The target is an XRE family transcriptional regulator from Burkholderiaceae, or possibly one domain of it: MERSTRNPVLVAFGATVRRLRKERSLSQEAFGDLCGIDRSYMGGIERGEHNLALINIMKIVQALGIQPSEFFRYLDDKYKEE

The starting binder is an antibody Fv: VH: QVQLVQSGAEVKKPGASVKVSCKASGYTFTDNNMHWVRQAPGQGLEYMGWIDDDDDDTNYAQKFQGRVTMTRDTSISTVYMEVRRLRSDDTAVYYCATPRKRNFVWGQGTLVTVSS VL: DIVMTQSPSSLSASVGDRVTITCRASQNLYLLLHWYQHEPGKAPKLLIYAAYRLAGGVTSRFSGSGSGTDFTLTISTLQPEDFATYYCLQLLTAPKTFGGGTKVDIK

This is the structural model for those sequences.
């Protein structure tokens, strides 16, 4: 059970998704349509509240229109962000 | 429900600067970036850039790098877009816009005229 | 920058006609393309988001198709209110870029 403190990896992942979605001018609802993920769950993902299966991670990466390696490069940069 | 209201039309001389405001109402200001688009007379739509609505991050199209600055004042839910060193070909209607739900909300447009 | 080639640049059609407008991208956009309608003196209006999804409040006479590099906007039965200029917008990379526009004149 996840308690009040969110996992830093999930927070960084969520922040990366949020940044890249916003850069593509997509609302959470419109982006959720692309991913096959409902808006409420997408909001939780972006806040770092969900530990996603790899398949759902790949749906998100595909919806962003980038390679998995490029996505994880953005994730690495977010992890180093102060 | 959600509205973007822009400042009024402006007339400027070449070399001057113009600062257009875009005030948001009816939504949380942190949901997405504010985008700016312009249309010069007889031309198509031209994308200018965006400002993140929850921090100071910005991105400008290459054509506008060094001449455009976007800023925000979250206390009054307002974003500003400034174009410096104006030229006659900067005459255009300038729009702010943000995605909302399965649509976009647009400002009404601000005509900026640059003439000698 | 991703180059968007939109065609035709203009067309004339009669009320009731089926109209198609195309955009070709210089690289794979996946589904990251929007279609806009623009009338002079008004703000642009989103018609289609993410290549094929109808924006809220938009009549089903409009539809979008395509993916990757080739995209099409279709107006199934042209109406007098569809007189406007139509633009595609790629959303994949900064800077975002519009197509050159297609002016639809109704005859």
């Amino acid at each position: 059970m996840e308690r009040s403190t969110r996992n830093p990896v999930l927070v960084a992942f969520g922040a990366t998704v949020r940044r890249l979605r916003k850069e593509r001018s997509l609302s959470q609802e419109a982006f959720g349509d692309l991913c096959g993920i409902d808006r409420s769950y997408m909001g939780g993902i972006e806040r770092g509240e969900h530990n996603l299966a790899l398949i759902n991670i790949m749906k998100i990466v595909q919806a962003l229109g980038i390679q998995p390696s490029e996505f994880f490069r953005y994730l690495d940069d977010k992890y180093k962000e102060e | 429900q959600v509205q973007l209201v822009q400042s009024g039309a402006e007339v400027k001389k070449p070399g001057a600067s113009v600062k257009v405001s875009c005030k948001a109402s009816g939504y949380t200001f942190t949901d997405n970036n504010m985008h700016w688009v312009r249309q010069a007379p007889g031309q198509g739509l031209e994308y200018m850039g965006w400002i993140d609505d929850d921090d100071d991050d910005t991105n400008y199209a290459q054509k506008f790098q060094g001449r455009v600055t976007m800023t925000r004042d979250t206390s009054i839910s307002t974003v500003y877009m400034e174009v410096r060193r104006l030229r006659s070909d900067d005459t255009a209607v300038y729009y702010c816009a943000t995605p909302r739900k399965r649509n976009f909300v647009w400002g009404q447009g601000t005509l900026v005229t640059v003439s000698s | 920058d991703i180059v968007m080639t939109q065609s035709p640049s203009s067309l004339s059609a009669s009320v009731g006609d089926r109209v198609t407008i195309t955009c070709r991208a210089s690289q794979n956009l996946y589904l990251l393309l929007h279609w806009y309608q623009h009338e002079p003196g008004k703000a642009p209006k989103l018609l289609i988001y993410a290549a094929y999804r109808l924006a809220g409040g938009v009549t089903s006479r409009f539809s979008g198709s395509g993916s990757g590099t080739d995209f099409t906007l279709t107006i199934s039965t042209l109406q007098p209110e569809d007189f406007a200029t139509y633009y595609c917008l790629q959303l994949l990379t900064a800077p975002k870029t519009f197509g050159g526009g297609t002016k639809v004149d109704i005859k």

Residues are numbered sequentially along each chain, with binder positions marked VH or VL. Every structure and binding effect here is a computational prediction, with no laboratory measurement behind it.

The Fv sits over a short target loop, S25 to S27, and its flanking helices. On one side, VH D52, D53 and D54 form salt bridges with target K22, and VH D54 also reaches target R18. On the other, VH R102 pairs with target E29 and D33. Between them, VH H35 and P99 meet the loop, while VL L91 rests against target R24.

We begin with VH R100Y and K101G plus VL A94S and K96Q. Together they are a predicted improvement for binding. VL Q96 keeps the lysine's hydrogen bond to the target E23 backbone and adds one to target S25, while removing a positive charge beside target R24, which may help. VH G101 gives up contact with target E29 but keeps its backbone bond to target S27. VH Y100 and VL S94 only graze the target. All four edits carry forward.

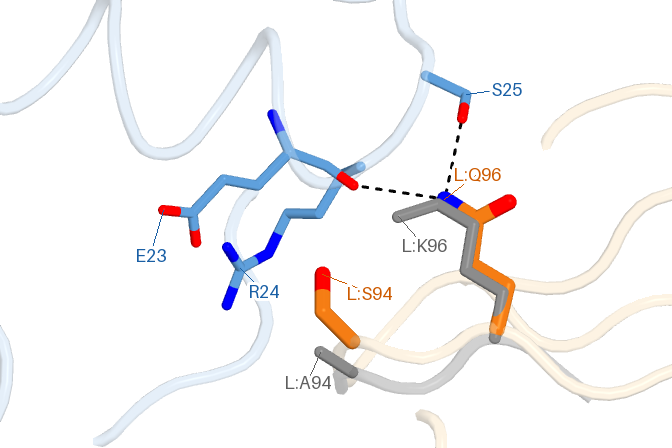
VL K96Q and A94S near target E23, R24 and S25, with old side chains gray, new ones orange and target residues blue. Throughout, dashed lines are the polar contacts of just the one model drawn; the text counts only contacts that most of the models share.

Next come VH D54H and Y100F with VL L91F and L92A: probably a worse binder, the prediction says. VH H54 loses the aspartate's salt bridges to target R18 and K22, and VH F100 stays peripheral. VL F91 adds contact with target L26, while VL A92 trades contact with target G65 for a backbone bond to target R24. The losses may outweigh the gains, and the set is dropped.

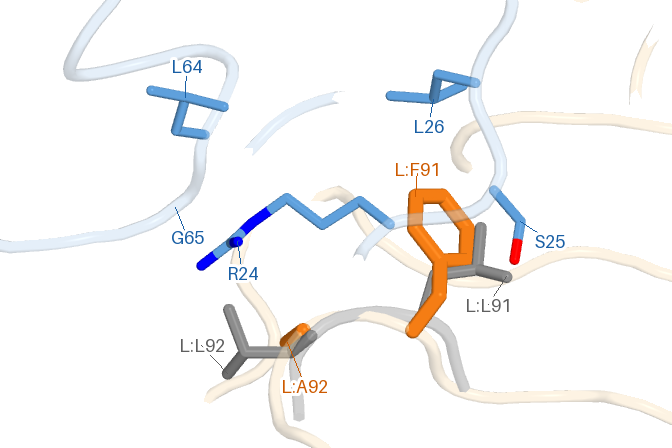
VL L91F and L92A beside target R24, L26 and G65.

By the model's reckoning, VH N33F and Y100R with VL Y30F bind about as well as the best design so far. VH F33 lies against target K22 and E23 but cannot make asparagine's hydrogen bond to the K22 backbone, and nearby VH H35, W50 and F104 lose packing. VH R100 remains marginal, and VL F30 still meets target G65. The changes seem to cancel, and none is kept.

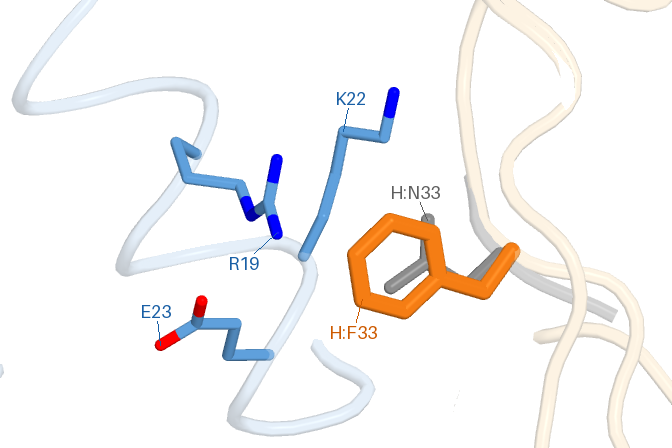
VH N33F with target R19, K22 and E23.

Introducing VH D53E with VL Y30P and L91I is expected to improve binding. VL I91 keeps leucine's contact with target R24 and also reaches L26, a natural hydrophobic partner. Otherwise we mostly see losses: VH E53 and D54 give up their salt bridges, VH H35 loses its bond to target S25, and VL P30 only skims target G65. The contacts don't fully explain the gain, but this becomes the best design so far.

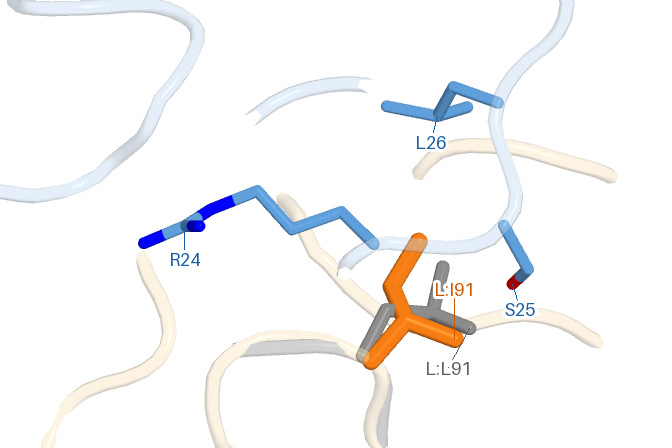
VL L91I next to target R24, S25 and L26.

The next step, VH H35V and P99R with VL I91T, probably makes a worse binder in the model. VH R99 and VL T91 gain hydrogen bonds to the target backbone, but T91 loses target L26 and VH V35 hardly reaches target S25. VH D31 and N32 also lose their bonds to target R18 and R21. A long arginine may crowd the loop and shift those neighbours. The edits are discarded.

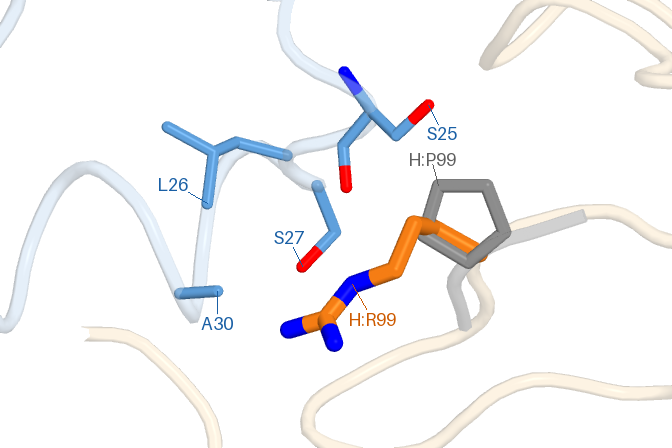
VH P99R beside target S25, L26, S27 and A30.

The model rates VH T30N, D31N, H35Y and G101D level with the best design so far. VH N30 keeps its backbone bond to target R18, while VH N31 reduces a salt bridge with that arginine to a hydrogen bond. VH Y35 adds bonds to the target K22 and S25 backbone, but VH D101 puts a negative charge near target E29. These effects plausibly offset each other, and we keep none of the edits.

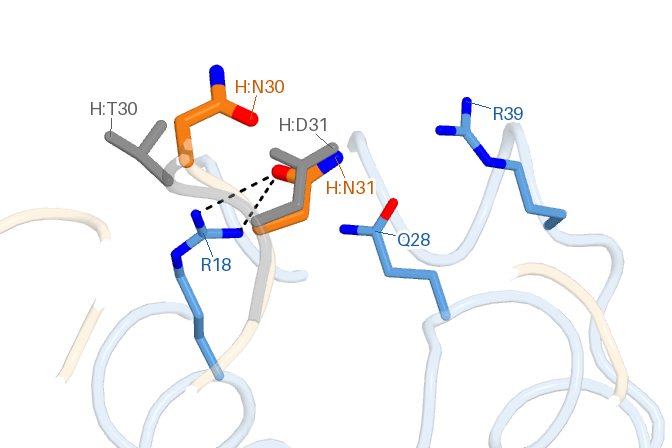
VH D31N and T30N with target R18, Q28 and R39.

Added to the binder, VH N32D and R102K with VL P30Y are predicted to be neutral. VH D32 turns a hydrogen bond with target R21 into a salt bridge, and VL Y30 restores contact with target G65. However, VH K102 touches target E29 and D33 without arginine's salt bridge to D33. One charge pair is traded for another, and the design stays as it was.

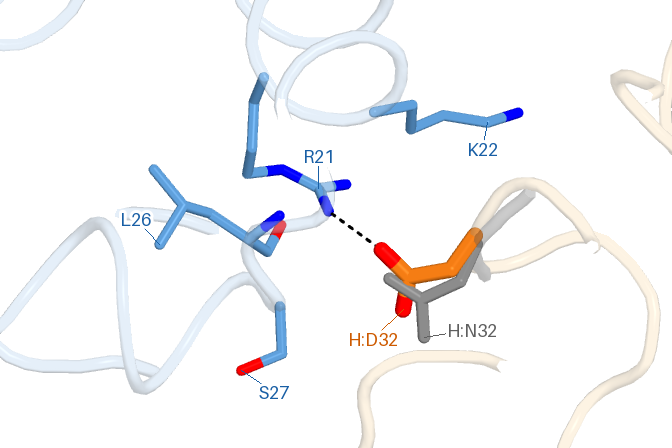
VH N32D near target R21, K22, L26 and S27.

Now VL H34M, L92Y and S94K: by computation, probably a neutral change. VL Y92 keeps leucine's contact with target G65 and adds a hydrogen bond to its backbone, VL K94 forms a salt bridge with target E23, and VL M34 stays as distant as the histidine. The added bonds bring no clear benefit, perhaps because water competes for these groups. The set is left behind.

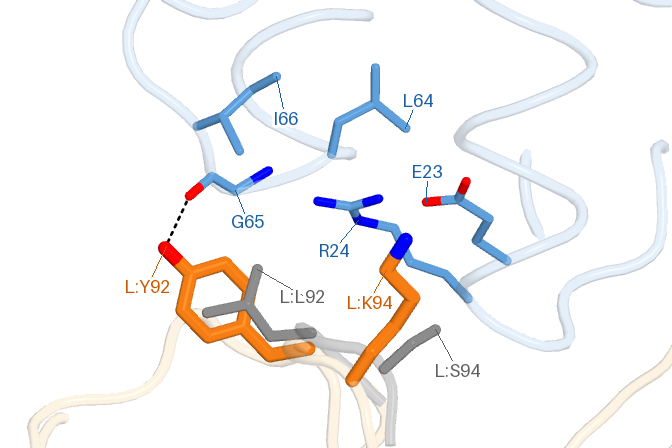
VL L92Y and S94K with target E23, R24 and G65.

According to the model, VH N32E, D54Y and F104L also match the best design so far. VH E32 forms a salt bridge with target R21, but VH T30 and D31 lose their backbone bonds, possibly to make room for the longer side chain. VH Y54 is as marginal as the aspartate had become, and VL contacts aside, VH L104 retreats from target S25. Nothing carries forward.

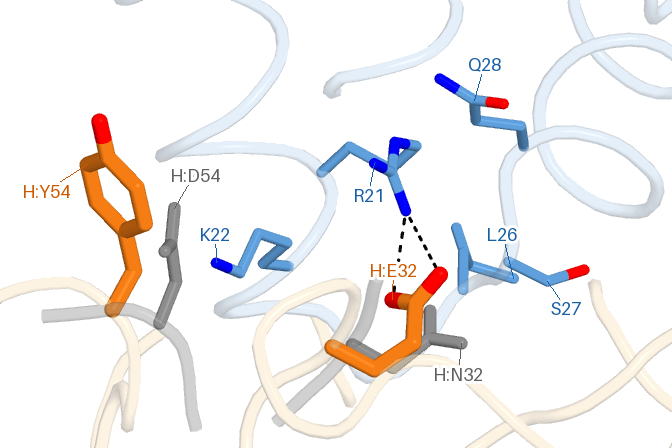
VH N32E and D54Y near target R21, K22 and S27.

Bringing in VH D31Y with VL H34S and R53S makes no real difference to predicted binding. VH Y31 keeps the backbone bond to target R21 but loses the salt bridge to R18. Both serines are out of reach of the target, so VL R53's hold on target D33 disappears. The contacts don't explain why these losses cost so little. The edits are set aside.

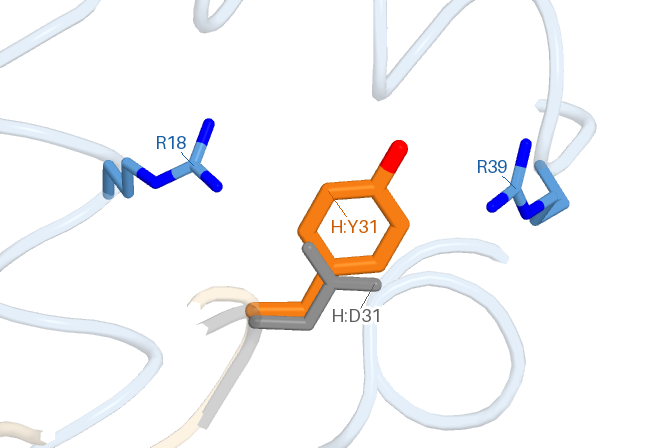
VH D31Y with target R18 and R39.

Then come VH N33L, H35A, P99L and R102K, and the forecast is probably a far worse binder. VH L33 loses the hydrogen bond to the target K22 backbone, and VH A35 leaves target S25, although VH K102 pairs with target E29 and D33. VH L99 still covers the loop, yet VH T30, D31 and N32 lose hydrogen bonds to target R18 and R21. This echoes the P99R step, but both steps also shrink VH H35, so either change could be responsible. We drop the set.

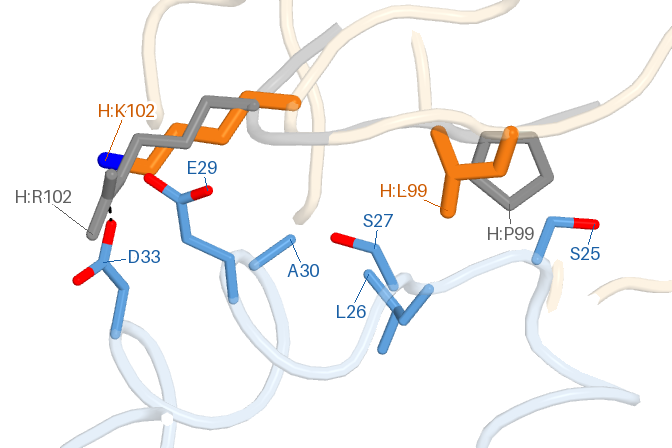
VH P99L and R102K along target S25 to S27, E29 and D33.

By the model's estimate, VH N32D, P99A and F104S give a stronger binder than the best design so far. VH D32 forms a salt bridge with target R21, VH A99 keeps proline's contacts along the loop, and VH S104 lets go of target S25. Meanwhile VH H35 and VL H34 gain hydrogen bonds to S25, and VH R102 adds a salt bridge to target E29. N32D appeared in a neutral set earlier, so the smaller side chains, or keeping R102, may matter too. All three edits are kept.

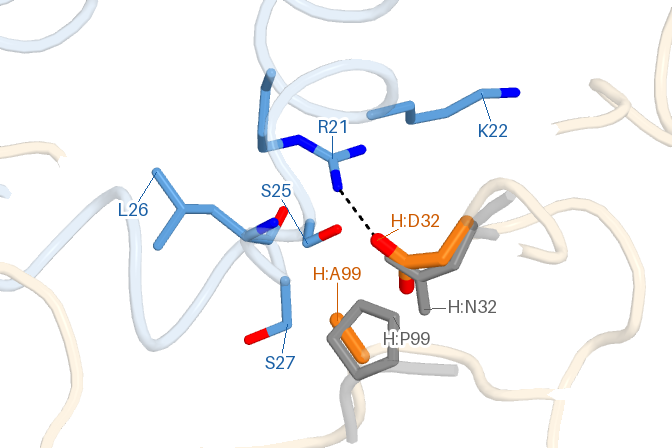
VH P99A and N32D with target R21 and S25 to S27.

Introduced together, VH D31K, D32E and Y100D are a large predicted setback. VH K31 loses its bonds to target R18 and R21 and brings a positive charge to an already basic patch. VH E32 keeps the R21 salt bridge, while VH D100 loses even tyrosine's faint contact. Since asparagine and tyrosine were tolerated at VH 31, charge repulsion is a reasonable suspect. None is retained.

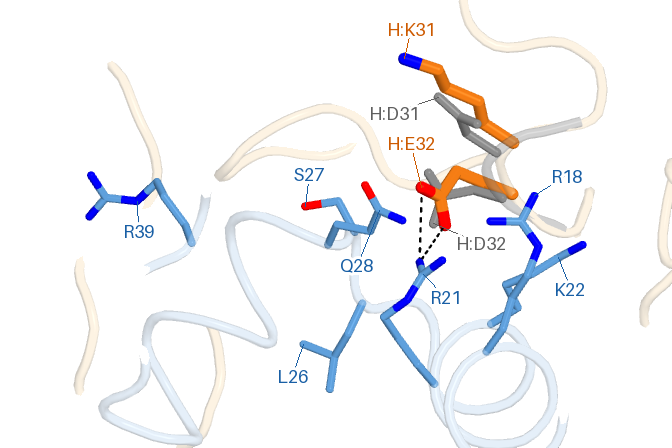
VH D32E and D31K near target R18, R21 and K22.

For VH T30D and Y100R with VL R53K, the computed verdict is probably a worse binder. VH D30 keeps the backbone bond to target R18 but loses the one to K22, and VH D31 loses its bond to target R21. VH R100 stays peripheral. VL K53 touches target D33 without arginine's hydrogen bond. Serine was tolerated there, so the disturbance around VH 30 may matter more. The set is rejected.

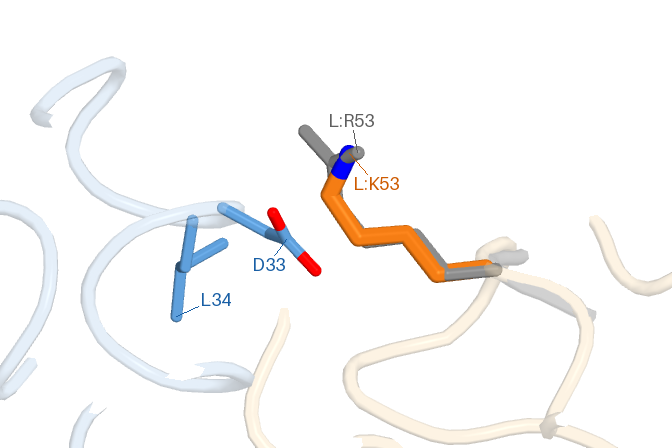
VL R53K beside target D33 and L34.

The model judges VH G101R with VL R53S and L92A a far weaker binder than the best design so far. VH R101 loses glycine's backbone bond to target S27, and VH Y100 takes up backbone bonds with the loop, suggesting a rearrangement. VL S53 leaves target D33, and VL Y49 loses its bond there too. VL A92 gives up leucine's hold on target R24 and G65. With several sites disturbed, no single edit takes the blame, and none is kept.

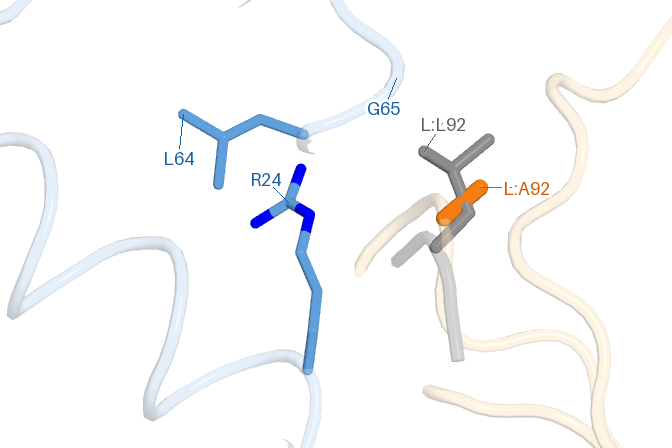
VL L92A with target R24, L64 and G65.

The best design overall carries VH N32D, D53E, P99A, R100Y, K101G and F104S, plus VL Y30P, L91I, A94S and K96Q. It is predicted to bind far better than the start, with a confidently modelled interface: VH: QVQLVQSGAEVKKPGASVKVSCKASGYTFTDDNMHWVRQAPGQGLEYMGWIDEDDDDTNYAQKFQGRVTMTRDTSISTVYMEVRRLRSDDTAVYYCATAYGRNSVWGQGTLVTVSS VL: DIVMTQSPSSLSASVGDRVTITCRASQNLPLLLHWYQHEPGKAPKLLIYAAYRLAGGVTSRFSGSGSGTDFTLTISTLQPEDFATYYCLQILTSPQTFGGGTKVDIK

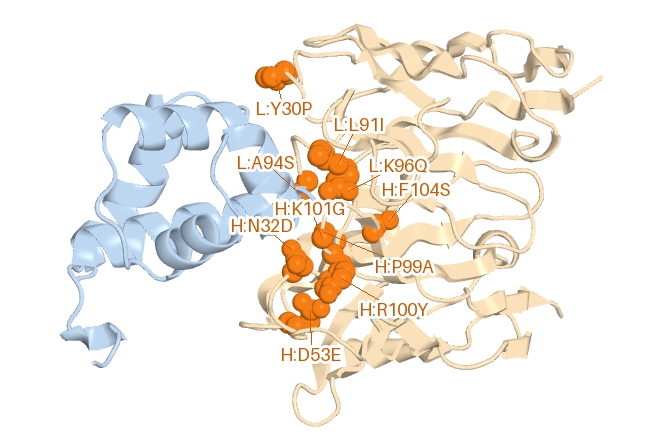
The final complex, with the target pale blue, the binder pale orange and side chains that differ from the start as orange spheres.

So what does this target want? Edits always came in groups, so each preference is an inference. The predictions favor matching its charged flanks: aspartates at VH 31, 32 and 52 for target R18, R21 and K22, and arginine at VH 102 for target E29 and D33, supported by VL Y49 and R53. At the central loop they favor small residues at VH 99, 101 and 104, with VH H35, VL H34 and VL Q96 hydrogen bonding to target S25. Isoleucine at VL 91 suits target R24 and L26, and leucine or tyrosine at VL 92 covers target G65.

They argue against a positive charge at VH 31, enlarging VH 99 while shrinking VH 35, arginine at VH 101 and alanine at VL 92. Above all, they favor a close fit around the loop with the flanking bonds intact, since extra bonds alone often bring no predicted gain.